Designing a nanobody against a DUF2007 domain-containing protein

The target is a DUF2007 domain-containing protein from Clostridia.

Target sequence: MEWVKLASVRNDLEADLLGGLLDGEGIPVQKKYPRAGQYLKVFLGPVVEVEVWVPVARKEEARRVLEVFLDANPS

Starting nanobody, numbered sequentially along the chain: QVQLVESGGGLVQAGGSLRLSCAASGIGAIPNLMAWYRQDPGKQRALVARISSGGITNYDDSVKGRFTISRDNAKNTVHLQMNSLKPEDTAVYYCNAHFETVDRDYWGQGTQVTVSS

Computed backbone of the complex, before any changes:
């Protein structure tokens, strides 16, 4: 199974929101921390950049989910 | 809707400096590209400077060596440091964020920069 980066998000909270939307569509999700983010996350809290990866075969479905994520605004 | 919010524009004398700032509040994703454009009356917006999420920059020839673009991915902010300003730099400057995966652009409302002689 090949994976592709769908998006980078600002922190774990945003990664979990996008990941939840993807999971709701049955799309497998992998989070990656491109910096030494596991150790820095413990020290700095939830400000570490997170990459959200999806299977290449699901990229077009995931793209539509990303559009929804980008349009969502907390009021 | 998500909006980009520019600040830092104003009136400055030739040779002076300004620092433009732009925040993409309400966007959790990190744009692949962020940029500053300028618009002169009656013309289309023209690229001034662009920076990728990885820090790769591109500048219009007229501003190289005088302007510096930078960004902070954690805050989704982009800045344009404008040094050695000239009257011809007078324009409305717009912040842009681009998401390549969905081919989508977000624009700010523009901030006026006026350089007097």
């Amino acid at each position: 199974m090949e994976w592709v980066k769908l998006a980078s998000v600002r922190n774990d909270l945003e990664a979990d929101l996008l990941g939840g939307l993807l999971d709701g569509e049955g799309i497998p999700v992998q989070k990656k921390y491109p910096r030494a983010g596991q150790y820095l996350k413990v020290f700095l809290g939830p400000v570490v950049e997170v990459e959200v990866w999806v299977p290449v075969a699901r990229k077009e479905e995931a793209r539509r989910v990303l559009e929804v994520f980008l349009d969502a605004n907390p009021s | 809707q998500v909006q980009l919010v520019e600040s830092g524009g104003g009136l400055v004398q030739a040779g002076g400096s300004l620092r433009l700032s732009c925040a993409a509040s309400g966007i959790g994703a990190i744009p692949n590209l962020m940029a500053w454009y300028r618009q002169d009356p009656g013309k289309q917006r023209a690229l001034v400077a662009r920076i990728s999420s990885g820090g790769i920059t591109n500048y219009d020839d007229s501003v190289k060596g005088r302007f510096t673009i930078s960004r902070d991915n954690a805050k989704n902010t982009v800045h344009l440091q404008m040094n050695s300003l000239k009257p011809e730099d007078t324009a409305v400057y717009y912040c842009n964020a681009h998401f390549e995966t969905v081919d989508r652009d977000y624009w700010g409302q523009g901030t006026q920069v006026t350089v007097s002689s």

All structures and effects here are computer predictions, and none has been confirmed by experiment.

The first variant changes the binder's glycine 26 to alanine in CDR1 and valine 102 to proline in CDR3. Gly26 has no steady target contact, while Val102 rests against the target's helical Leu66 and Glu67. The pair is predicted to be deleterious, so the starting design remains the reference. Ala26 reaches target Pro74 and Pro102 adds Leu70, but binder Thr101 loses its hold on target Leu6 and Leu66, and binder Ala74 its hydrogen bond to Arg10. A rigid proline may distort CDR3, though neither change is tested alone.

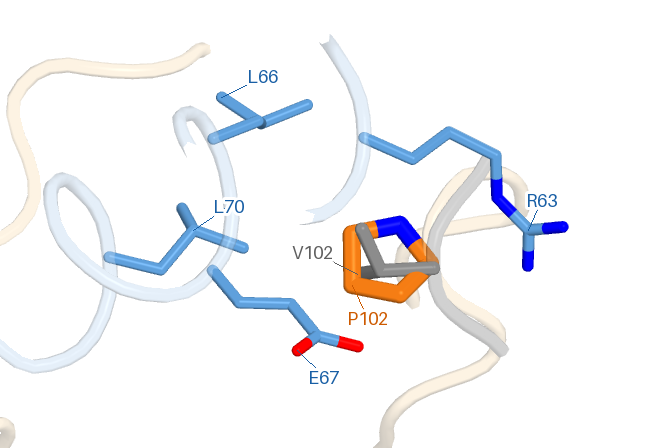
Valine 102 to proline beside target Arg63, Leu66, Glu67 and Leu70, with the old side chain gray, the new one orange and target residues blue. Here and below, any dashes link polar atoms that lie close in one sampled model; the discussion ignores those that don't recur across predictions.

Next, the binder's glycine 26, still without a steady partner, changes to asparagine. The predicted effect is neutral, and the reference stays. Asn26 only grazes the target's Asn73 and Pro74, probably too lightly to matter.

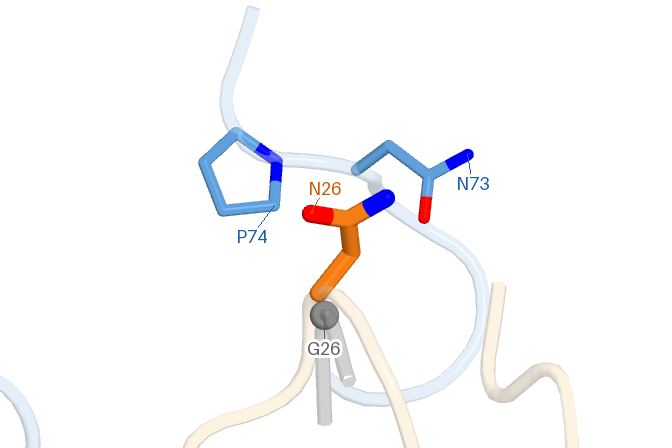
Glycine 26 to asparagine, near target Asn73 and Pro74.

In CDR2, glycine 54 changes to aspartate, at a position with no lasting target contact. This variant is a better predicted binder and becomes the reference. Asp54 makes no steady contact either, so the contacts do not explain the gain.

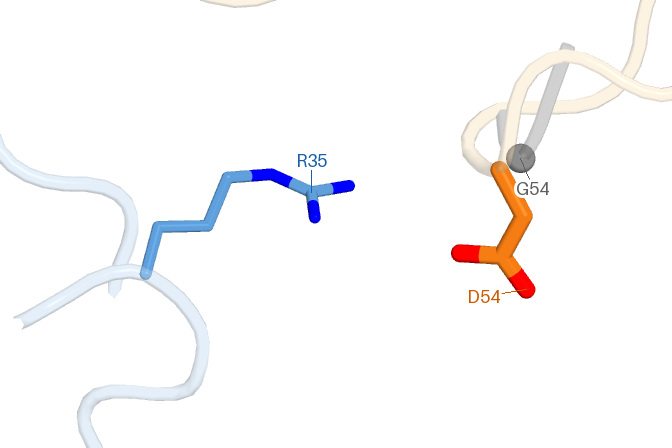
Glycine 54 to aspartate, with target Arg35.

Glycine 26 to asparagine returns, together with alanine 29 to valine. In this reference, the Gly26 backbone hydrogen-bonds to target Asn73, and Ala29 lightly brushes target Ser8, Val9, Phe69 and Leu70. The modelled interface improves, and both changes are carried forward. Asn26 just skims target Asn73, whereas Val29 settles against Phe69 and Leu70. Since Asn26 alone was neutral earlier, the likelier cause is valine filling a hydrophobic space that alanine left open.

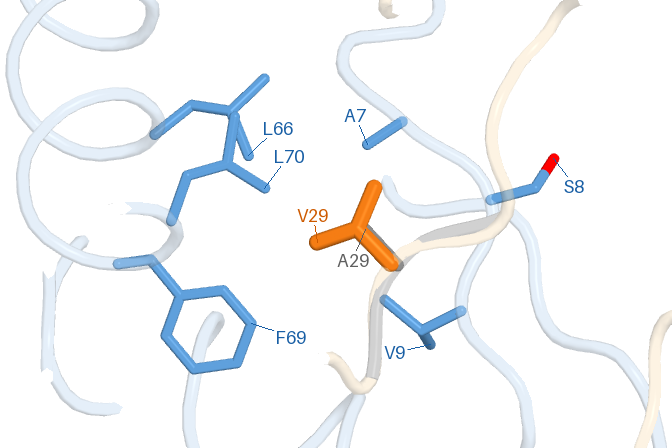
Alanine 29 to valine, among target Ala7, Ser8, Val9, Leu66, Phe69 and Leu70.

The binder's valine 29, lying on target Phe69 and Leu70, now changes to isoleucine. The result is a poorer predicted binder, and valine stays. Ile29 keeps those partners and also reaches target Ala7 and Leu66. More contact need not mean a better fit: the extra carbon may crowd a space that valine already fills.

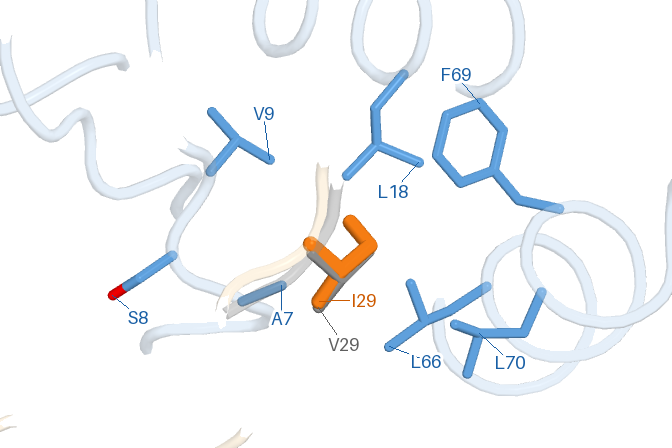
Valine 29 to isoleucine, with target Ala7, Leu66, Phe69 and Leu70.

Another CDR1 variant changes isoleucine 27 to glutamate and leucine 33 to aspartate. Ile27 touches target Leu70 and hydrogen-bonds through its backbone to Arg10, while Leu33 has no steady contact. The combination is predicted to be beneficial and becomes the reference. Glu27 keeps the backbone bond but leaves Leu70, and Asp33 finds no partner. New hydrogen bonds join the binder's Ser25 backbone to target Arg10, and the binder's Asn73 to target Glu49. The nanobody may be seated better, but the credit cannot be divided between the changes.

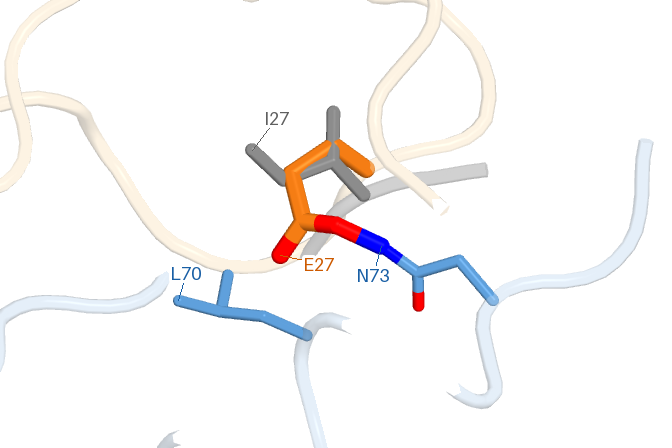
Isoleucine 27 to glutamate, with target Leu70 and Asn73.

Asparagine 26 to leucine is then paired with valine 29 to leucine. Binder Asn26 leans on target Pro74, and Val29 on Phe69 and Leu70. The modelled interface deteriorates sharply, and the pair is dropped. Leu29 adds target Leu66, while Leu26 only glances off Leu70. Binder Ser25 and Glu27 lose their bonds to Arg10, and binder Asn73 its bond to Glu49. An oversized residue 29 could be displacing the loop, consistent with the isoleucine result, although Leu26 may contribute.

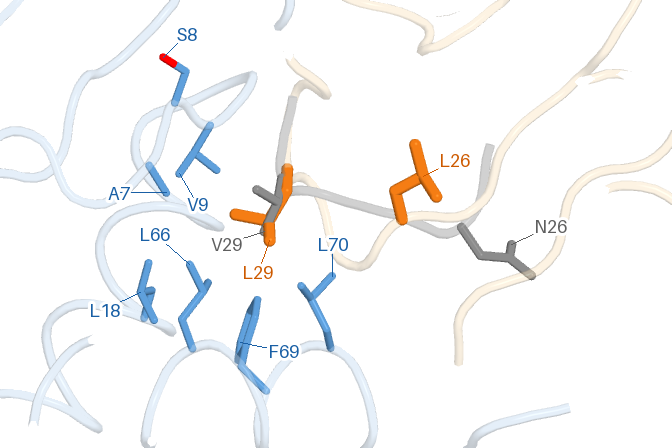
Valine 29 to leucine and asparagine 26 to leucine, with target Leu66, Phe69 and Leu70.

In CDR3, phenylalanine 99 changes to lysine and tyrosine 106 to asparagine. Phe99 covers target Leu70, and Tyr106 sits at the fringe of Leu70 and Asp71. This is a much poorer predicted binder and is set aside. No reliable binding arrangement emerges, so new contacts cannot be read. A charge beside hydrophobic Leu70 is a plausible cause, but both aromatic rings are lost at once.

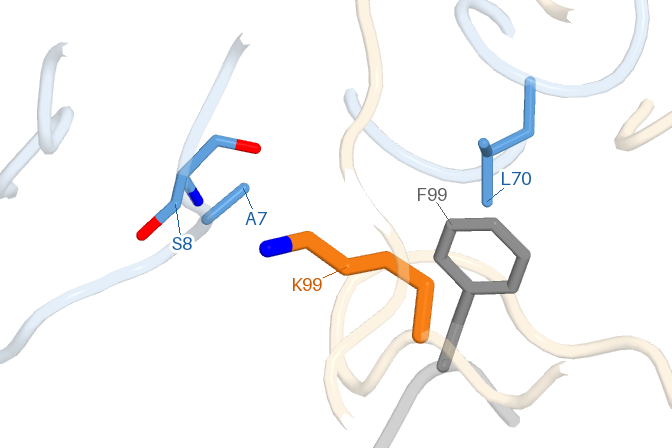
Phenylalanine 99 to lysine, laid onto the reference pose near target Ala7, Ser8 and Leu70.

The binder's valine 102, which contacts target Leu66, Glu67 and Leu70, changes to glutamate. The change is predicted to be strongly deleterious, and valine is retained. The nanobody cannot be placed with confidence. Glutamate would put a negative charge against leucines and next to acidic Glu67, probably an unfavorable setting on both counts.

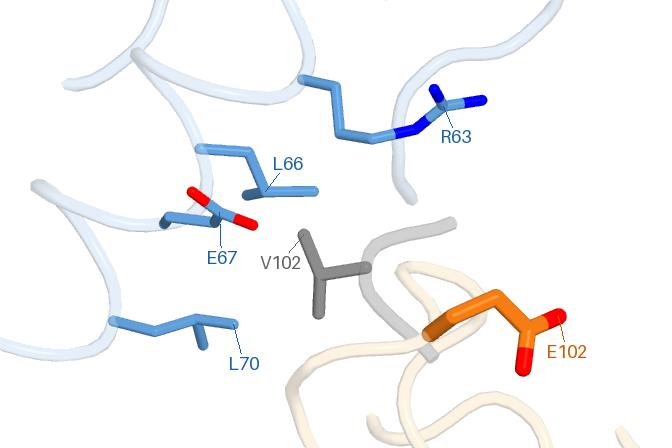
Valine 102 to glutamate, laid onto the reference pose beside target Arg63, Leu66, Glu67 and Leu70.

Its neighbor, threonine 101, changes to valine. Thr101 hydrogen-bonds to the backbone of target Leu6, bonds through its own backbone to Arg63, and touches Leu66. The modelled interface holds about level, leaving the reference in place. Val101 lacks the hydroxyl that bonded to Leu6, but keeps the Arg63 bond and nestles against Leu6, Arg63 and Leu66. Packing by a similarly shaped side chain seems to offset the lost bond.

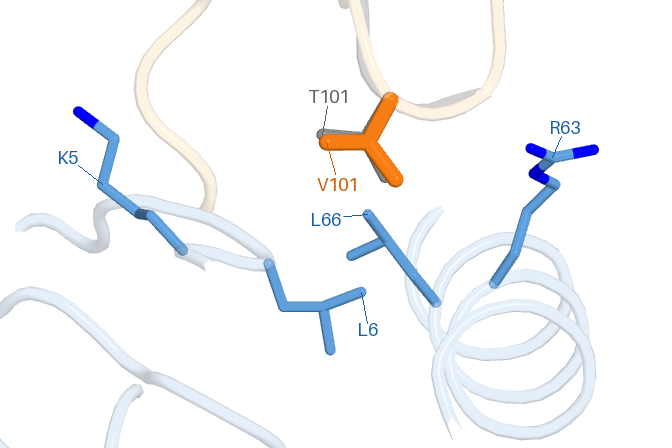
Threonine 101 to valine, with target Lys5, Leu6, Arg63 and Leu66.

Back in CDR1, asparagine 26 changes to leucine and isoleucine 30 to serine. Asn26 touches target Pro74. Ile30 forms a backbone-to-backbone hydrogen bond with target Ser8 and lies across Ser8, Val9, Arg10 and Glu49. Predicted binding is far poorer, and neither change is kept. The complex has no dependable pose. Small, polar serine probably cannot replace isoleucine's broad packing, though Leu26 may share the blame.

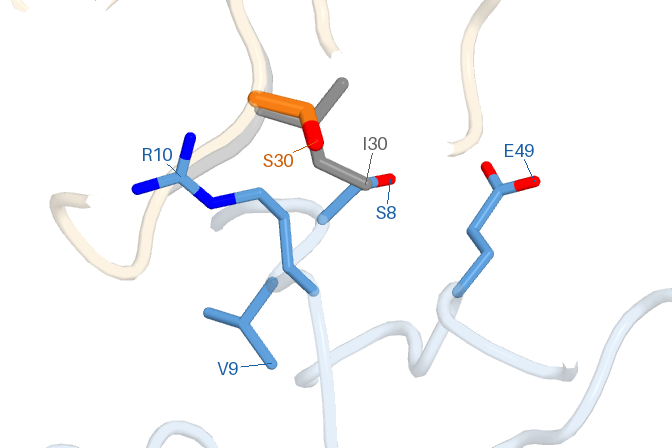
Isoleucine 30 to serine, with target Ser8, Val9, Arg10 and Glu49.

The binder's glycine 28, whose backbone bonds to that of target Arg10, changes to isoleucine. The modelled interface deteriorates greatly, so glycine stays. Ile28 preserves the bond and adds contacts with target Glu14 and Phe69. No lost contact accounts for the result; the site may be too tight for a bulky side chain, or the loop may need glycine's flexibility.

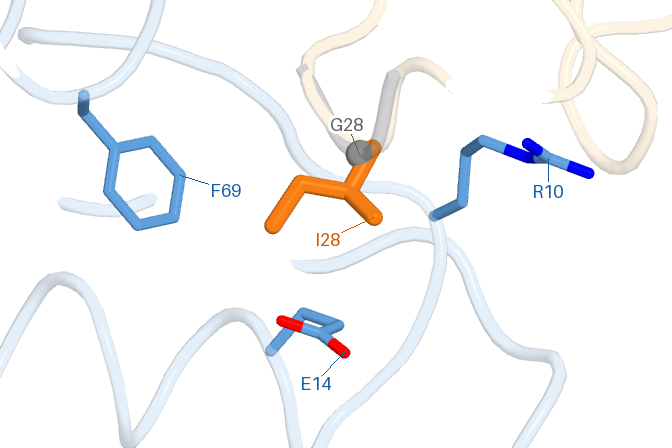
Glycine 28 to isoleucine, with target Arg10, Glu14 and Phe69.

Asparagine 26, resting on target Pro74, next changes to tryptophan. This is predicted to be neutral and is not adopted. Trp26 rests on the same proline, suggesting an edge position with room for bulk but little reward for it.

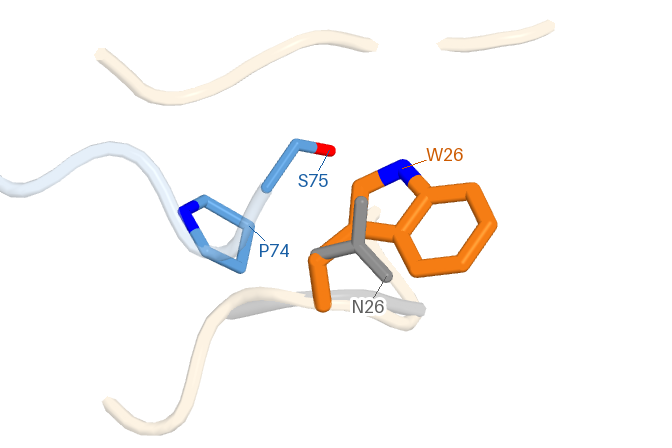
Asparagine 26 to tryptophan, beside target Pro74 and Ser75.

Valine 29 to lysine comes with isoleucine 30 to tyrosine. Val29 sits on target Phe69 and Leu70, and Ile30 spans Ser8 through Arg10 and Glu49. The variant is a far poorer predicted binder, and the reference stands. Its placement is too uncertain to interpret. Lysine brings charge to a hydrophobic patch and tyrosine brings a large ring to a close fit, so either could be responsible.

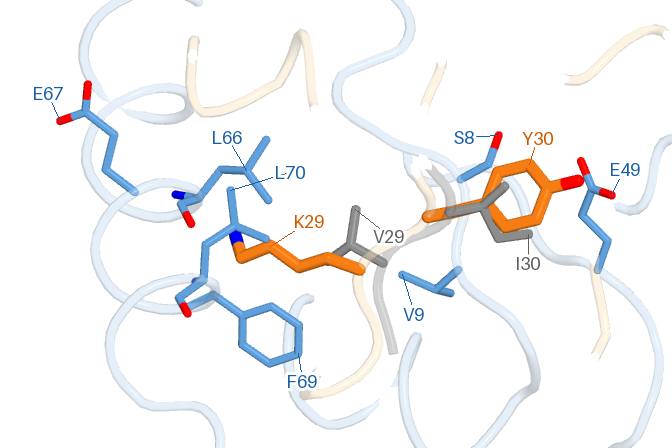
Isoleucine 30 to tyrosine and valine 29 to lysine, laid onto the reference pose near target Ser8, Val9, Glu49, Phe69 and Leu70.

Isoleucine 30 then changes to leucine, and tyrosine 106 to asparagine. Ile30 has the partners just described, and Tyr106 brushes target Leu70 and Asp71. Together the changes are predicted to be deleterious and are discarded. Leu30 keeps isoleucine's contacts, while Asn106 has no steady ones. Binder Glu27 and Asn76 let go of target Arg10, and binder Arg104 stops packing against Glu67. Either altered branching at 30 or the missing ring at 106 might loosen the fit.

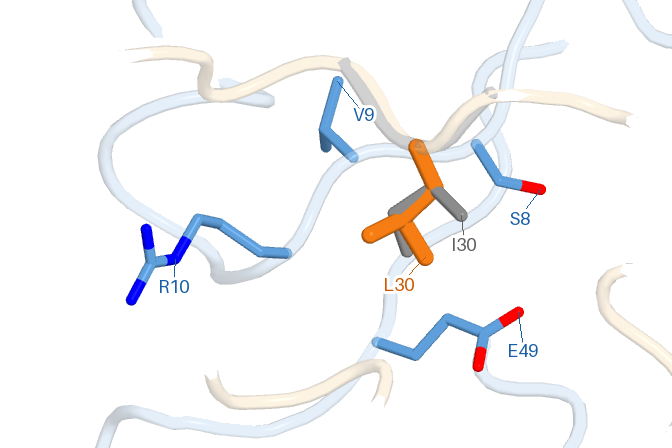
Isoleucine 30 to leucine, with target Ser8, Val9, Arg10 and Glu49.

The binder's phenylalanine 99, over target Leu70, changes to tyrosine. The variant is about as good a predicted binder as the reference, which is retained. Tyr99 still covers Leu70, so the ring appears to do the work while the hydroxyl is tolerated.

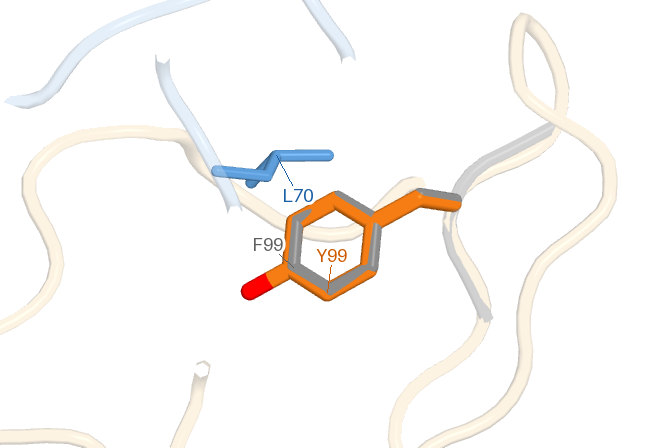
Phenylalanine 99 to tyrosine, against target Leu70.

Glycine 28 to leucine is combined with serine 53 to histidine in CDR2. Gly28 shares a backbone bond with target Arg10, and Ser53 only grazes target Arg35. The modelled interface deteriorates markedly, and the variant is rejected. Leu28 keeps the bond and meets target Glu14 and Phe69. His53 hydrogen-bonds to target Glu49, while binder Asn73 loses that partner. The resemblance to Ile28 points to bulk at 28, without excluding a cost from histidine.

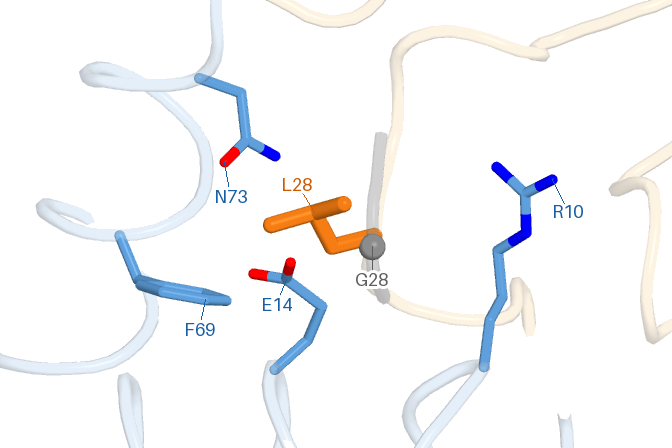
Glycine 28 to leucine, with target Arg10, Glu14, Phe69 and Asn73.

The best design overall carries glycine 26 to asparagine, isoleucine 27 to glutamate, alanine 29 to valine, leucine 33 to aspartate and glycine 54 to aspartate. It is a far better predicted binder than the start, with a confidently modelled interface.

Final sequence: QVQLVESGGGLVQAGGSLRLSCAASNEGVIPNDMAWYRQDPGKQRALVARISSDGITNYDDSVKGRFTISRDNAKNTVHLQMNSLKPEDTAVYYCNAHFETVDRDYWGQGTQVTVSS

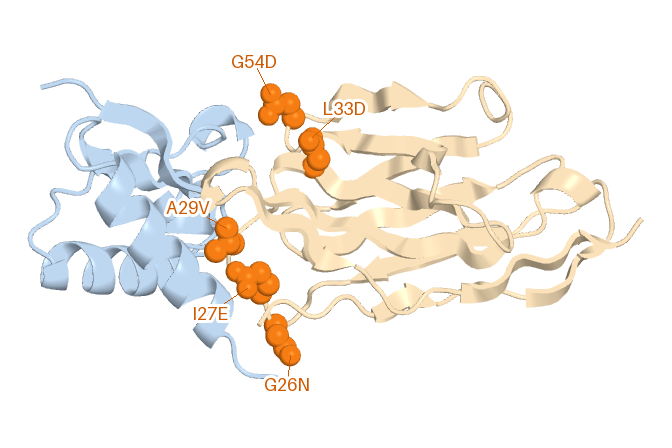
The whole final complex, with the target pale blue, the binder pale orange and side chains that differ from the start as orange spheres.

The predictions favor a binder that grips two features of this target. The first is the stretch from Ser8 to Arg10, held by backbone hydrogen bonds from binder residues 25, 27, 28, 30 and 74. Here they favor glycine at 28 and isoleucine at 30, although every replacement at 30 came with another change. The second is the helix face bearing Leu66, Phe69 and Leu70. It suits valine at binder positions 29 and 102, an aromatic ring at 99, and threonine or valine at 101, with binder Arg104 forming a salt bridge to target Asp71.

Binder position 26 tolerates very different sizes. Acidic residues at 27, 33 and 54 accompany predicted gains, though none has a steady side-chain contact to explain them. The predictions argue against bulk at 28, side chains larger than valine at 29, and charge against the hydrophobic helix face, most clearly at 102.